# Editing an antibody against a Thermosporothrix metal-sensitive repressor

The target is a metal-sensitive transcriptional repressor from Thermosporothrix: MKEQERYEYLRRQIRKECKRIRQLLRDGVTPEHARTIRRCNQRIAQCVLQLDQCIGRDRTDDILARIYIRLGLVNVNVRSLTPSVIAEIHE

The starting binder is an antibody Fv, made of a VH and a VL chain: VH: QVQLVQSGAEVKKPGASVKVSCRASGYTFTDYGISWVRQAPGQGLEWMGWIIPYDDDTDYSQKLQGRVTMTTDTSTNTVYMELRTLQSDDTAVYYCARLDGFGEDYPGPGSMDVWGQGTTVTVSS VL: DVVMTQSPLSLPVTLGQPASISCRSSQSLLNLNGITNLNWFQQGPGQSPRRLIYKVSNRASGVPDRFSGSGSGTDFTLKISRVEAEDVGVYYCMQNYLMLFTFGGGTKVEIK

Folding the sequences together gives this model.
């Protein structure tokens, strides 16, 4: 029961940060936006580590892929998307 | 065979709400998304938002965020779009459209491959 | 936000002649994986829209091969090689960059 609440909280936080990244990408990436995207990715990475402990890596990867596909984010493997990847492409 | 059938025309006063239905058939309802698009008289198309019936996940256009709510009823394969606090410039034909390329099994963002017949909503004082 | 600009707004054509419609986005629509989700829709008089082209150049099922799409980055084109009477209507480009959609203003194709 507490584990289900933690799962739902972590999933919601990841989605929230991804939606923020999406909006920054659509606004046009500036060096300032790239820094913000990097911080969002760091928060996502922290949530991913906790989610791994909650449901395991394979299920976490499935959840992340679903979130990314639904938001149109092109790279479905969040673990290979370091905080700096999106910023480097737009600098 | 894939078909989206929408509810009938509505006439509303300013300040009211409208709820339009879109019933899907001919495919697995939870495998696709549904998007809503409106068209004011003599105007172009305006995207409103989408919903994924699989788990009711939604995304709305920034313009309509806070006024629109989309829901599903999987027992009847139906999506609902509710638009609140109606004004005269909300007068339009409202379309639902199926989003392909959604879900775990699709390679990326889809577009609106099948459209409903449209529902005319008129907001007049 | 991403603005889509179409030209021309009105396109009178002679039956059997080619037609060309331009669409420009306010920013690049190119994804990290090299995919561009630029779509074209057709709306006949009194009808619902239908999809013609997805991912820049792919014809949707049932769309005649006289329709073709091209372009990259911010500039896109829909071509009709030989206009037929049934092609009358309004044509819209649409971006779905990151699953938030914006339509162009439309191009009305008429037979003159």
């Amino acid at each position: 029961m507490k584990e289900q609440e933690r799962y739902e909280y972590l999933r919601r936080q990841i989605r929230k940060e991804c939606k923020r990244i999406r909006q920054l990408l659509r606004d046009g990436v500036t060096p300032e936006h790239a820094r913000t995207i990097r911080r969002c990715n760091q928060r996502i990475a922290q949530c991913v580590l906790q989610l791994d402990q909650c449901i395991g890596r394979d299920r976490t990867d499935d959840i992340l892929a679903r979130i990314y596909i639904r938001l149109g984010l092109v790279n479905v493997n969040v673990r290979s998307l370091t905080p700096s990847v999106i910023a480097e492409i737009h600098e | 065979q894939v078909q989206l059938v929408q509810s009938g025309a509505e006439v509303k006063k300013p300040g009211a709400s409208v709820k339009v239905s879109c019933r899907a058939s001919g495919y697995t309802f939870t495998d696709y998304g549904i998007s809503w698009v409106r068209q004011a008289p003599g105007q172009g198309l305006e995207w409103m938002g989408w919903i994924i019936p699989y788990d009711d996940d939604t995304d709305y256009s920034q313009k309509l965020q806070g006024r629109v709510t989309m829901t599903t009823d999987t027992s009847t394969n139906t999506v609902y779009m509710e638009l609140r606090t109606l004004q005269s410039d909300d007068t339009a034909v409202y379309y639902c459209a199926r989003l392909d390329g959604f879900g775990e099994d699709y390679p990326g963002p889809g577009s609106m491959d099948v459209w409903g017949q449209g529902t005319t909503v008129t907001v007049s004082s | 936000d991403v603005v889509m600009t179409q030209s021309p707004l009105s396109l009178p054509v002679t039956l059997g002649q080619p037609a060309s419609i331009s669409c420009r986005s306010s920013q690049s629509l190119l994804n990290l994986n090299g995919i561009t989700n630029l779509n074209w829709f057709q709306q006949g008089p009194g009808q619902s829209p239908r999809r013609l082209i997805y991912k820049v150049s792919n014809r949707a099922s049932g769309v005649p091969d006289r329709f073709s799409g091209s372009g990259s980055g911010t500039d896109f084109t829909l071509k009709i090689s030989r206009v037929e009477a049934e092609d009358v209507g309004v044509y819209y480009c649409m971006q779905n960059y990151l699953m938030l959609f914006t339509f162009g203003g439309g191009t009305k194709v008429e037979i003159k």

The site is mostly helical and rich in positive charge. One stretch of the target presents Arg15, Lys19, Arg22, Gln23 and Arg26, and another presents Arg66, Ile69, Arg70 and Leu71, followed by a loop containing Gly72 and Asn75. At the start, CDR-H2 of VH faces Arg15, Lys19, Arg22 and Arg70, while CDR-L3 of VL spans Arg22, Arg26 and the region around Leu71.

Antibody residues carry a VH or VL label, and unlabelled residues are the target's. Numbering runs sequentially along each chain. Each variant is made from the best design so far, called the template, and compared with it. Every structure and outcome here is computed, and none is measured.

## 1. VL F101N

What happens when a small amide replaces an aromatic ring in CDR-L3?

Result: Predicted affinity is about unchanged, and the template stays. Neither VL Phe101 nor the asparagine keeps a steady contact with the target, which may explain the indifference. Contacts appear elsewhere, from VL Gln27 to the Arg26 backbone and from VL Leu32 to Leu73, without clear benefit.

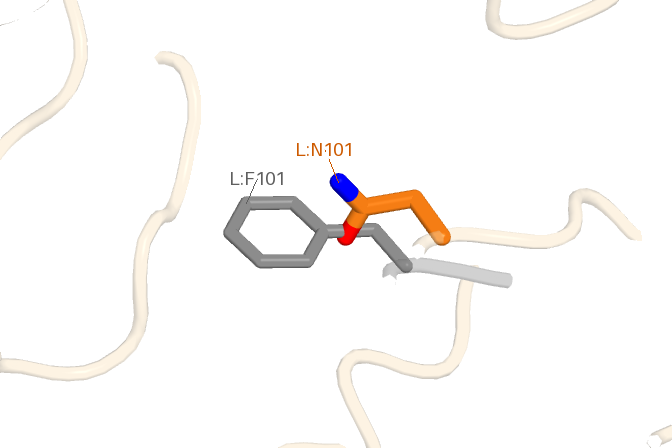
VL F101N, with the old side chain gray and the new one orange; target residues, blue in close-ups, are too distant to be drawn here. Only one of the repeated predictions is pictured each time, with dashes for its possible hydrogen bonds; only those that persist from model to model count as bonds in the text.

## 2. VL Y97S + L100Y

What if CDR-L3 gives up a tyrosine at one position and gains one at another?

Result: Predicted affinity falls sharply, and the pair is dropped. In the template, VL Tyr97 and VL Leu100 both rest against Arg26 and hydrogen-bond to it through their backbones. The variant cannot be placed reliably, so its contacts are unknown. Losing the ring beside Arg26 is a plausible cause, though the edits are not separated.

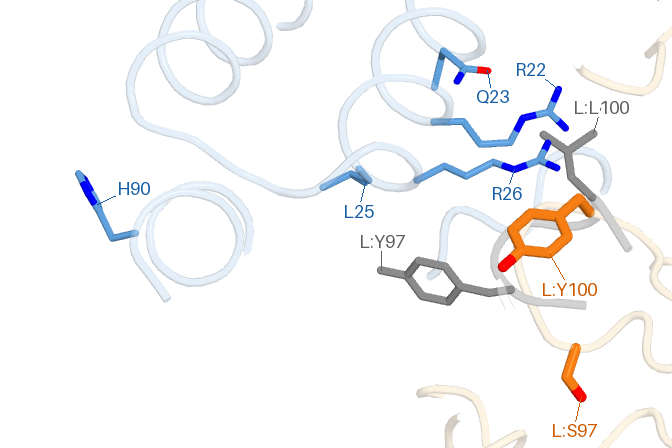
VL Y97S + L100Y, with target Arg22, Gln23, Leu25, Arg26 and His90.

## 3. VL M99N + L100Y

How does the same new tyrosine fare beside a change from methionine to asparagine?

Result: The modelled interaction gets stronger, and this variant becomes the template. VL Met99 lay against Arg70, Leu71 and Gly72. VL Asn99 still touches Arg70 and Leu71, and it adds hydrogen bonds to the backbone of Ile69 and Arg70. An amide suits the exposed backbone near a helix end. VL Tyr100 keeps the leucine's contacts with Arg22 and Arg26, while VH Phe102 leaves Arg70. This pair alone cannot show which edit matters.

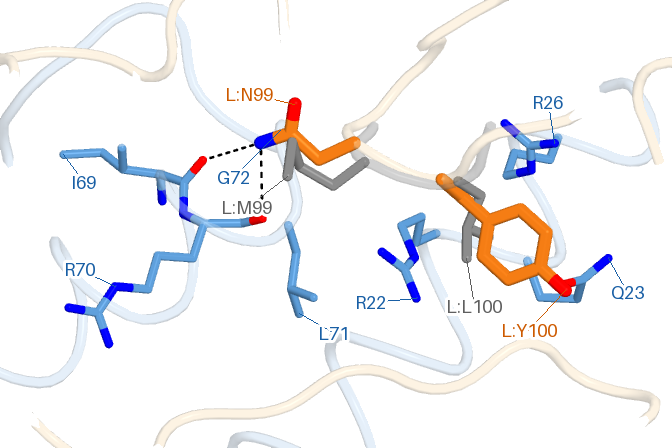
VL M99N + L100Y, with target Arg22, Gln23, Arg26 and Ile69 through Gly72.

## 4. VL N99E + Y100L

What follows if VL position 99 takes glutamate and its neighbour returns to leucine?

Result: The pair is predicted to be tolerated, with no gain to carry forward. VL Glu99 touches Arg70 and Leu71 without the asparagine's hydrogen bonds, and VL Leu100 still lies against Arg22 and Arg26. Elsewhere, VH Asp55 gains a salt bridge to Arg11 and VH Phe102 returns to Arg70, perhaps compensating. This variant differs from the start only at VL position 99, which suggests that replacing methionine matters more than adding tyrosine.

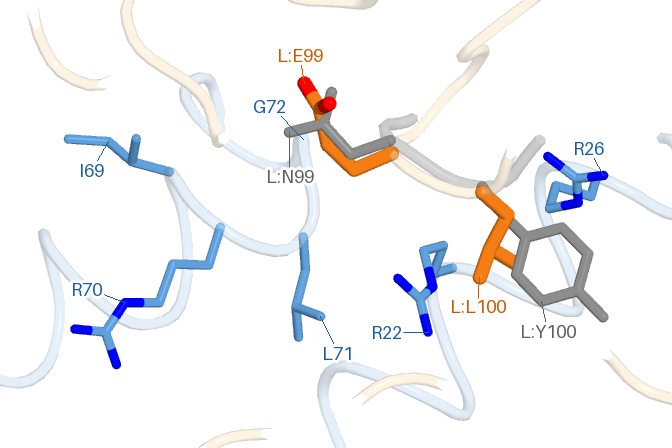
VL N99E + Y100L, with target Arg22, Arg26 and Ile69 through Gly72.

## 5. VH D55Y + D59L

How does CDR-H2 respond when larger, uncharged residues replace these aspartates?

Result: The edits are predicted to be severely damaging and are discarded. In the template, VH Asp55 forms salt bridges with Arg66 and Arg70, and VH Asp59 with Lys19 and Arg22. No trustworthy arrangement emerges for the variant. Neither replacement can pair with a positive charge as a carboxylate does, a likely handicap on this basic surface.

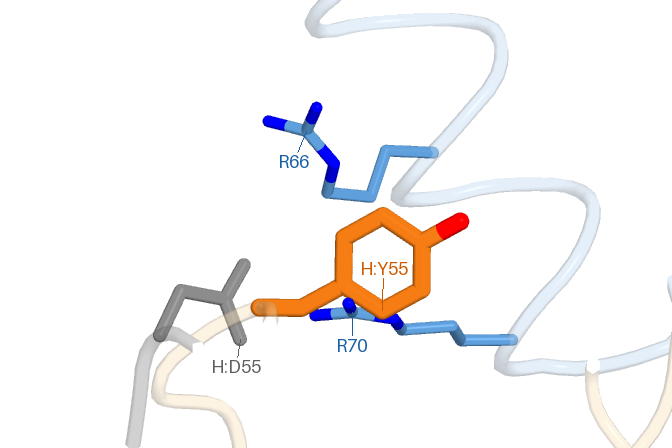
VH D55Y, with the variant laid onto the template's pose beside target Arg66 and Arg70.

## 6. VH D57S

What about turning the aspartate between them into serine?

Result: Predicted affinity holds level, so the template stays. VH Asp57 forms salt bridges with Arg15 and Arg70. Serine gives these up, but it still touches Arg70 and hydrogen-bonds to it. A small polar group seems sufficient here, at least while the flanking aspartates remain.

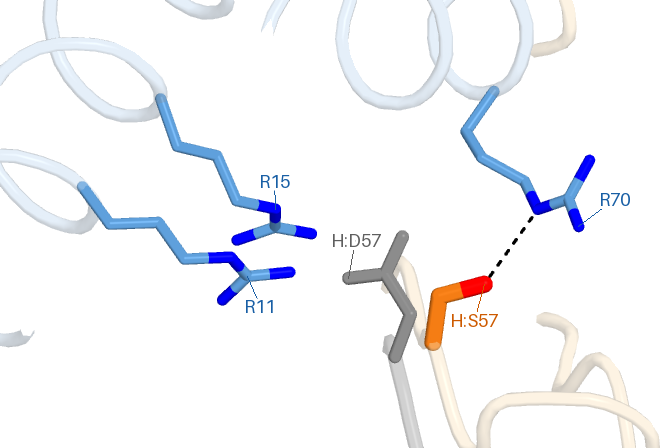
VH D57S, with target Arg11, Arg15 and Arg70.

## 7. VH W50M

What does a flexible methionine do in place of the CDR-H2 tryptophan?

Result: The modelled interaction is about as strong as before, and the edit is not kept. VH Trp50 lies against Arg70, whereas methionine finds no lasting contact. Either the ring contributes little, or new contacts offset its loss, such as VH Gln62 with Gln23 and VL Leu32 with Asn75.

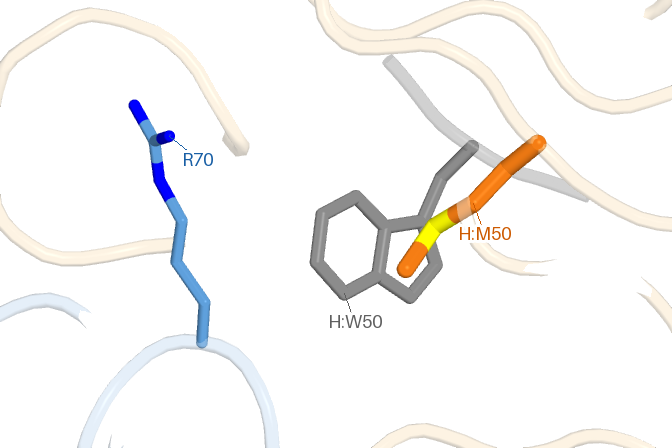
VH W50M, with target Arg70.

## 8. VL T102L

What if the threonine at the end of CDR-L3 becomes leucine?

Result: Predicted affinity hardly moves, leaving the template in place. VL Thr102 only grazes Arg26, and leucine has no steady partner, consistent with a peripheral position. The backbones of VL Tyr97 and VL Tyr100 lose their hydrogen bonds to Arg26, while VH Gln62 gains one to Gln23.

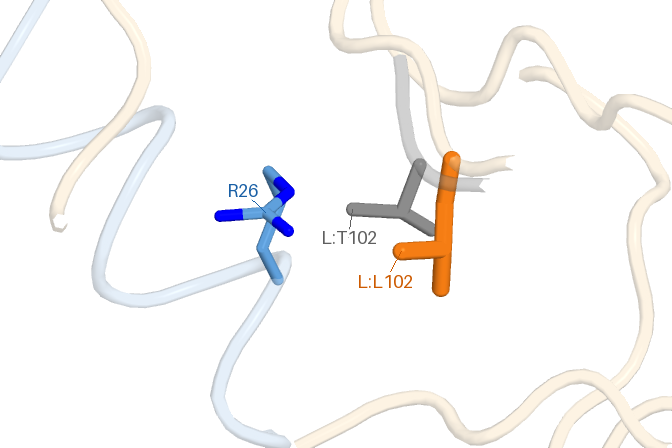
VL T102L, with target Arg26.

## 9. VH P107A + VL Y97L

How does removing a CDR-H3 proline combine with changing a CDR-L3 tyrosine to leucine?

Result: The modelled interaction gets weaker, and neither edit is kept. VH position 107 has no steady target contact before or after. VL Leu97 touches Val76 and makes a backbone hydrogen bond to Asn75, in place of the tyrosine's contacts with Arg26. VL Gln27 also loses its bond to Arg26. Together with variant 2, this suggests that VL Tyr97 is valuable, although losing the proline could also alter CDR-H3.

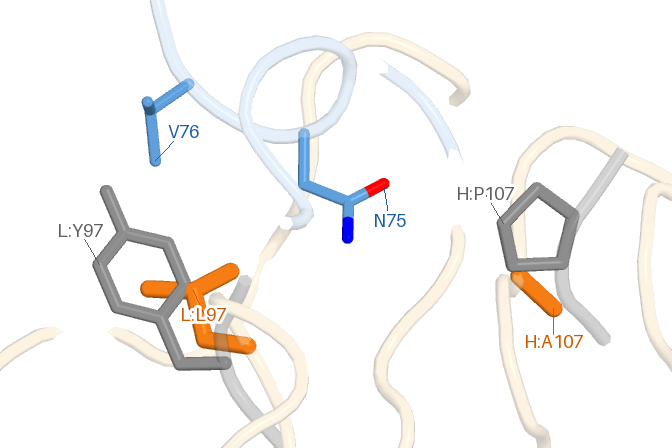
VH P107A + VL Y97L, with the old binder laid onto the new pose near target Asn75 and Val76.

## 10. VH I52Y + VL N99Y

What comes of adding a tyrosine to both CDR-H2 and CDR-L3?

Result: This pair is expected to hurt badly, so the template stands. VH Ile52 and VL Asn99 both sit against Arg70 in the template. The variant's placement is too uncertain to read, but the bulky rings may crowd that arginine.

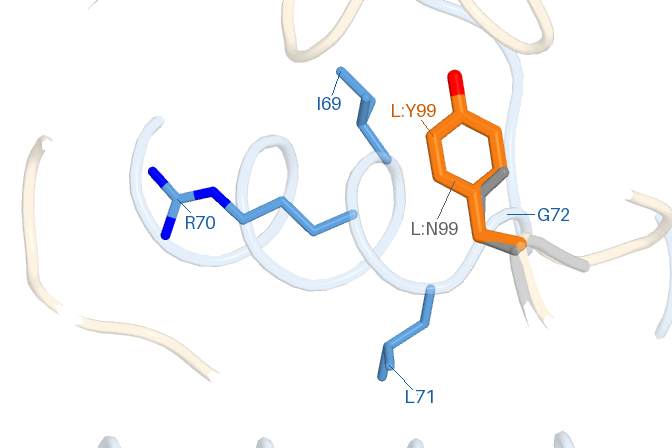
VL N99Y, with target Ile69, Arg70, Leu71 and Gly72.

## 11. VL L32I + N99D

What about edits that preserve size, an isomer in CDR-L1 and an acid for an amide in CDR-L3?

Result: Predicted affinity falls steeply, and both edits are dropped. In the template, VL Leu32 touches Leu73 and VL Asn99 bonds to the backbone of Ile69 and Arg70. With no reliable structure for the variant, any explanation is tentative. Aspartate cannot donate hydrogen bonds as asparagine does, and it may hold its charge near backbone carbonyls that the longer, tolerated glutamate can avoid. Isoleucine's different branching could also be responsible.

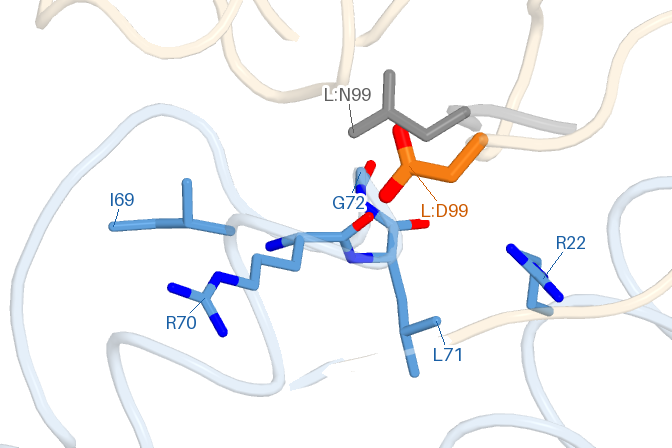
VL N99D, with the variant laid onto the template's pose near target Arg22 and Ile69 through Gly72.

## 12. VL Q95D

What happens when a glutamine near the start of CDR-L3 becomes aspartate?

Result: Predicted affinity rises, making this the new template. VL Gln95 only brushes Arg26, whereas VL Asp95 forms a salt bridge with it. VL Val2 also gains a backbone-to-backbone hydrogen bond with Arg26, and VH Gln62 and VL Tyr100 reach Gln23. The gain belongs to this single edit, probably because it gives an already surrounded arginine another opposite charge.

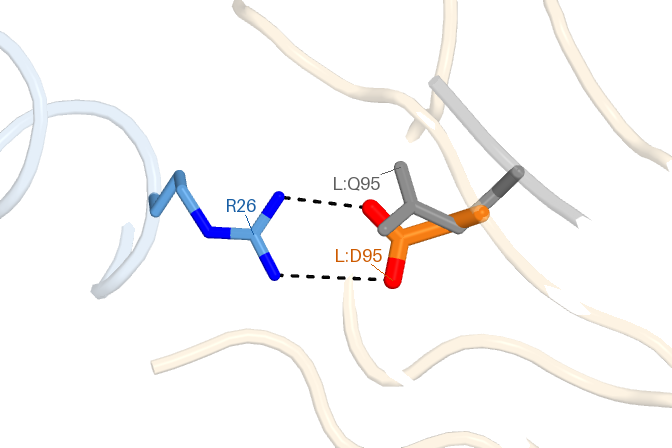
VL Q95D, with target Arg26.

## 13. VH D59F + VL Y100D

What if CDR-H2 trades an acid for a ring while CDR-L3 does the reverse?

Result: The modelled interaction gets far weaker, and the exchange is rejected. Phenylalanine cannot reproduce the salt bridges from VH Asp59 to Lys19 and Arg22, and aspartate lacks the broad surface that VL Tyr100 lays against Arg22, Gln23 and Arg26. The variant has no dependable pose, but the outcome suggests that an acid's location matters, since net charge is unchanged.

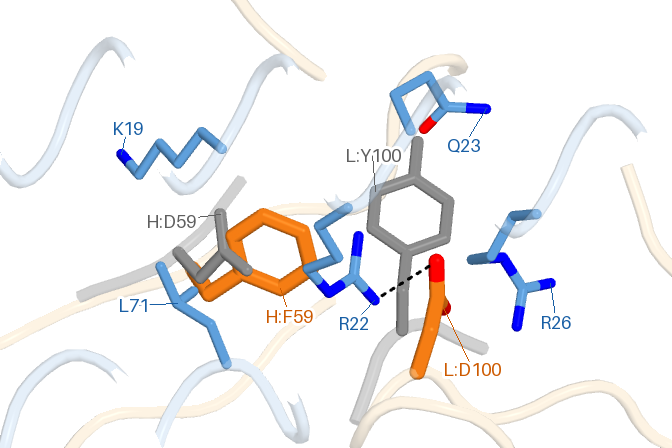
VH D59F + VL Y100D, with target Lys19, Arg22, Gln23, Arg26 and Leu71.

## 14. VH D59S + VL N99Y

How does serine at VH position 59 fare alongside tyrosine at VL position 99?

Result: The combination is predicted to be strongly damaging and is not kept. VH Ser59 hydrogen-bonds to Arg22, but the salt bridges to Lys19 and Arg22 are gone. VL Tyr99 touches Leu71 and Gly72 and bonds through its backbone to Arg22, giving up the bonds to Ile69 and Arg70. Either loss could explain the fall. Every variant lacking VH Asp59 or carrying VL Tyr99 fares poorly, though always with a second edit present.

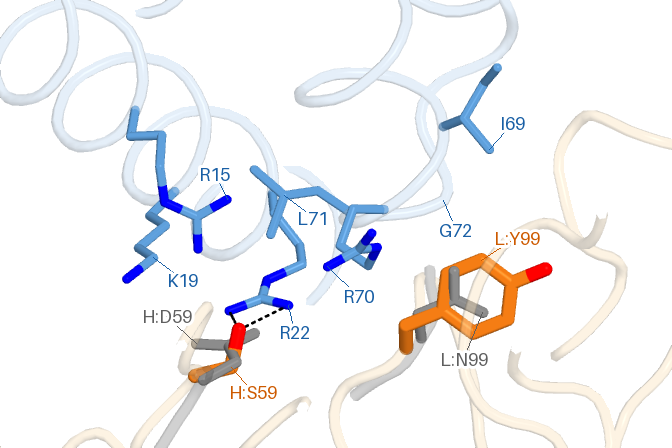
VH D59S + VL N99Y, with target Arg15, Lys19, Arg22 and Ile69 through Gly72.

## 15. VH D105S + VL F101N

What if the edit from variant 1 is joined by a change from aspartate to serine in CDR-H3?

Result: The pair is predicted to be advantageous and becomes the template. VH position 105 has no steady target contact in either form, and VL position 101 only skims Arg26 before and after. VL Leu98 loses its contact with Gly72. The contacts do not explain the gain. VL F101N was neutral alone, but on a different template, so VH D105S cannot take sole credit.

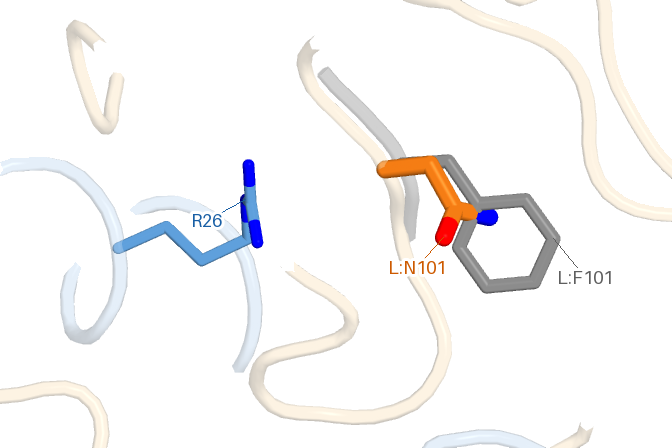
VL F101N, with target Arg26.

## What the predictions favor

The best design is variant 15, carrying VH D105S and VL Q95D + M99N + L100Y + F101N: VH: QVQLVQSGAEVKKPGASVKVSCRASGYTFTDYGISWVRQAPGQGLEWMGWIIPYDDDTDYSQKLQGRVTMTTDTSTNTVYMELRTLQSDDTAVYYCARLDGFGESYPGPGSMDVWGQGTTVTVSS VL: DVVMTQSPLSLPVTLGQPASISCRSSQSLLNLNGITNLNWFQQGPGQSPRRLIYKVSNRASGVPDRFSGSGSGTDFTLKISRVEAEDVGVYYCMDNYLNYNTFGGGTKVEIK

Its interface is confidently modelled, and its predicted affinity is far above that of the starting design.

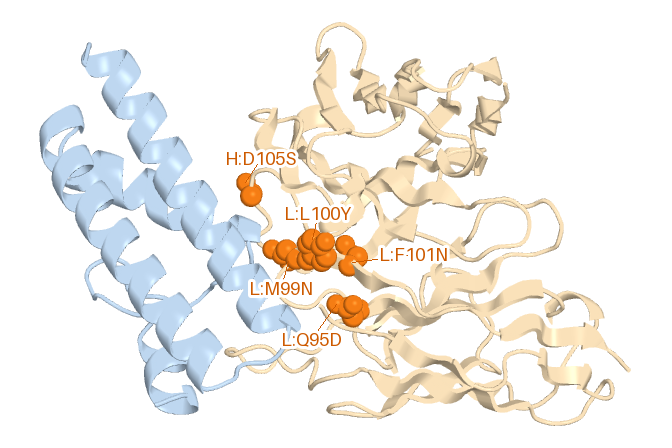
The final complex, with the target pale blue, the binder pale orange and the side chains that differ from the start as orange spheres.

The predictions favor acids placed directly against the target's basic residues: VL Asp95 at Arg26, VH Asp59 at Lys19 and Arg22, and VH Asp55 at Arg66 and Arg70. Of these, only VL Asp95 is supported by an isolated edit.

Around Arg22 and Arg26, they favor tyrosine at VL position 97 and a large uncharged side chain, tyrosine or leucine, at VL position 100. Beside Ile69 and Arg70, VL position 99 suits asparagine, with glutamate tolerated. There is more freedom at VH positions 50 and 57 and VL positions 101 and 102, each of which accepts the substitution tried.

The warnings all come from paired edits. The predictions argue against stripping the charge from VH Asp55 and VH Asp59, removing the ring of VL Tyr97, adding bulky rings near Arg70 at VH position 52 or VL position 99, and placing aspartate at VL position 99 or 100 simply because the site is positive.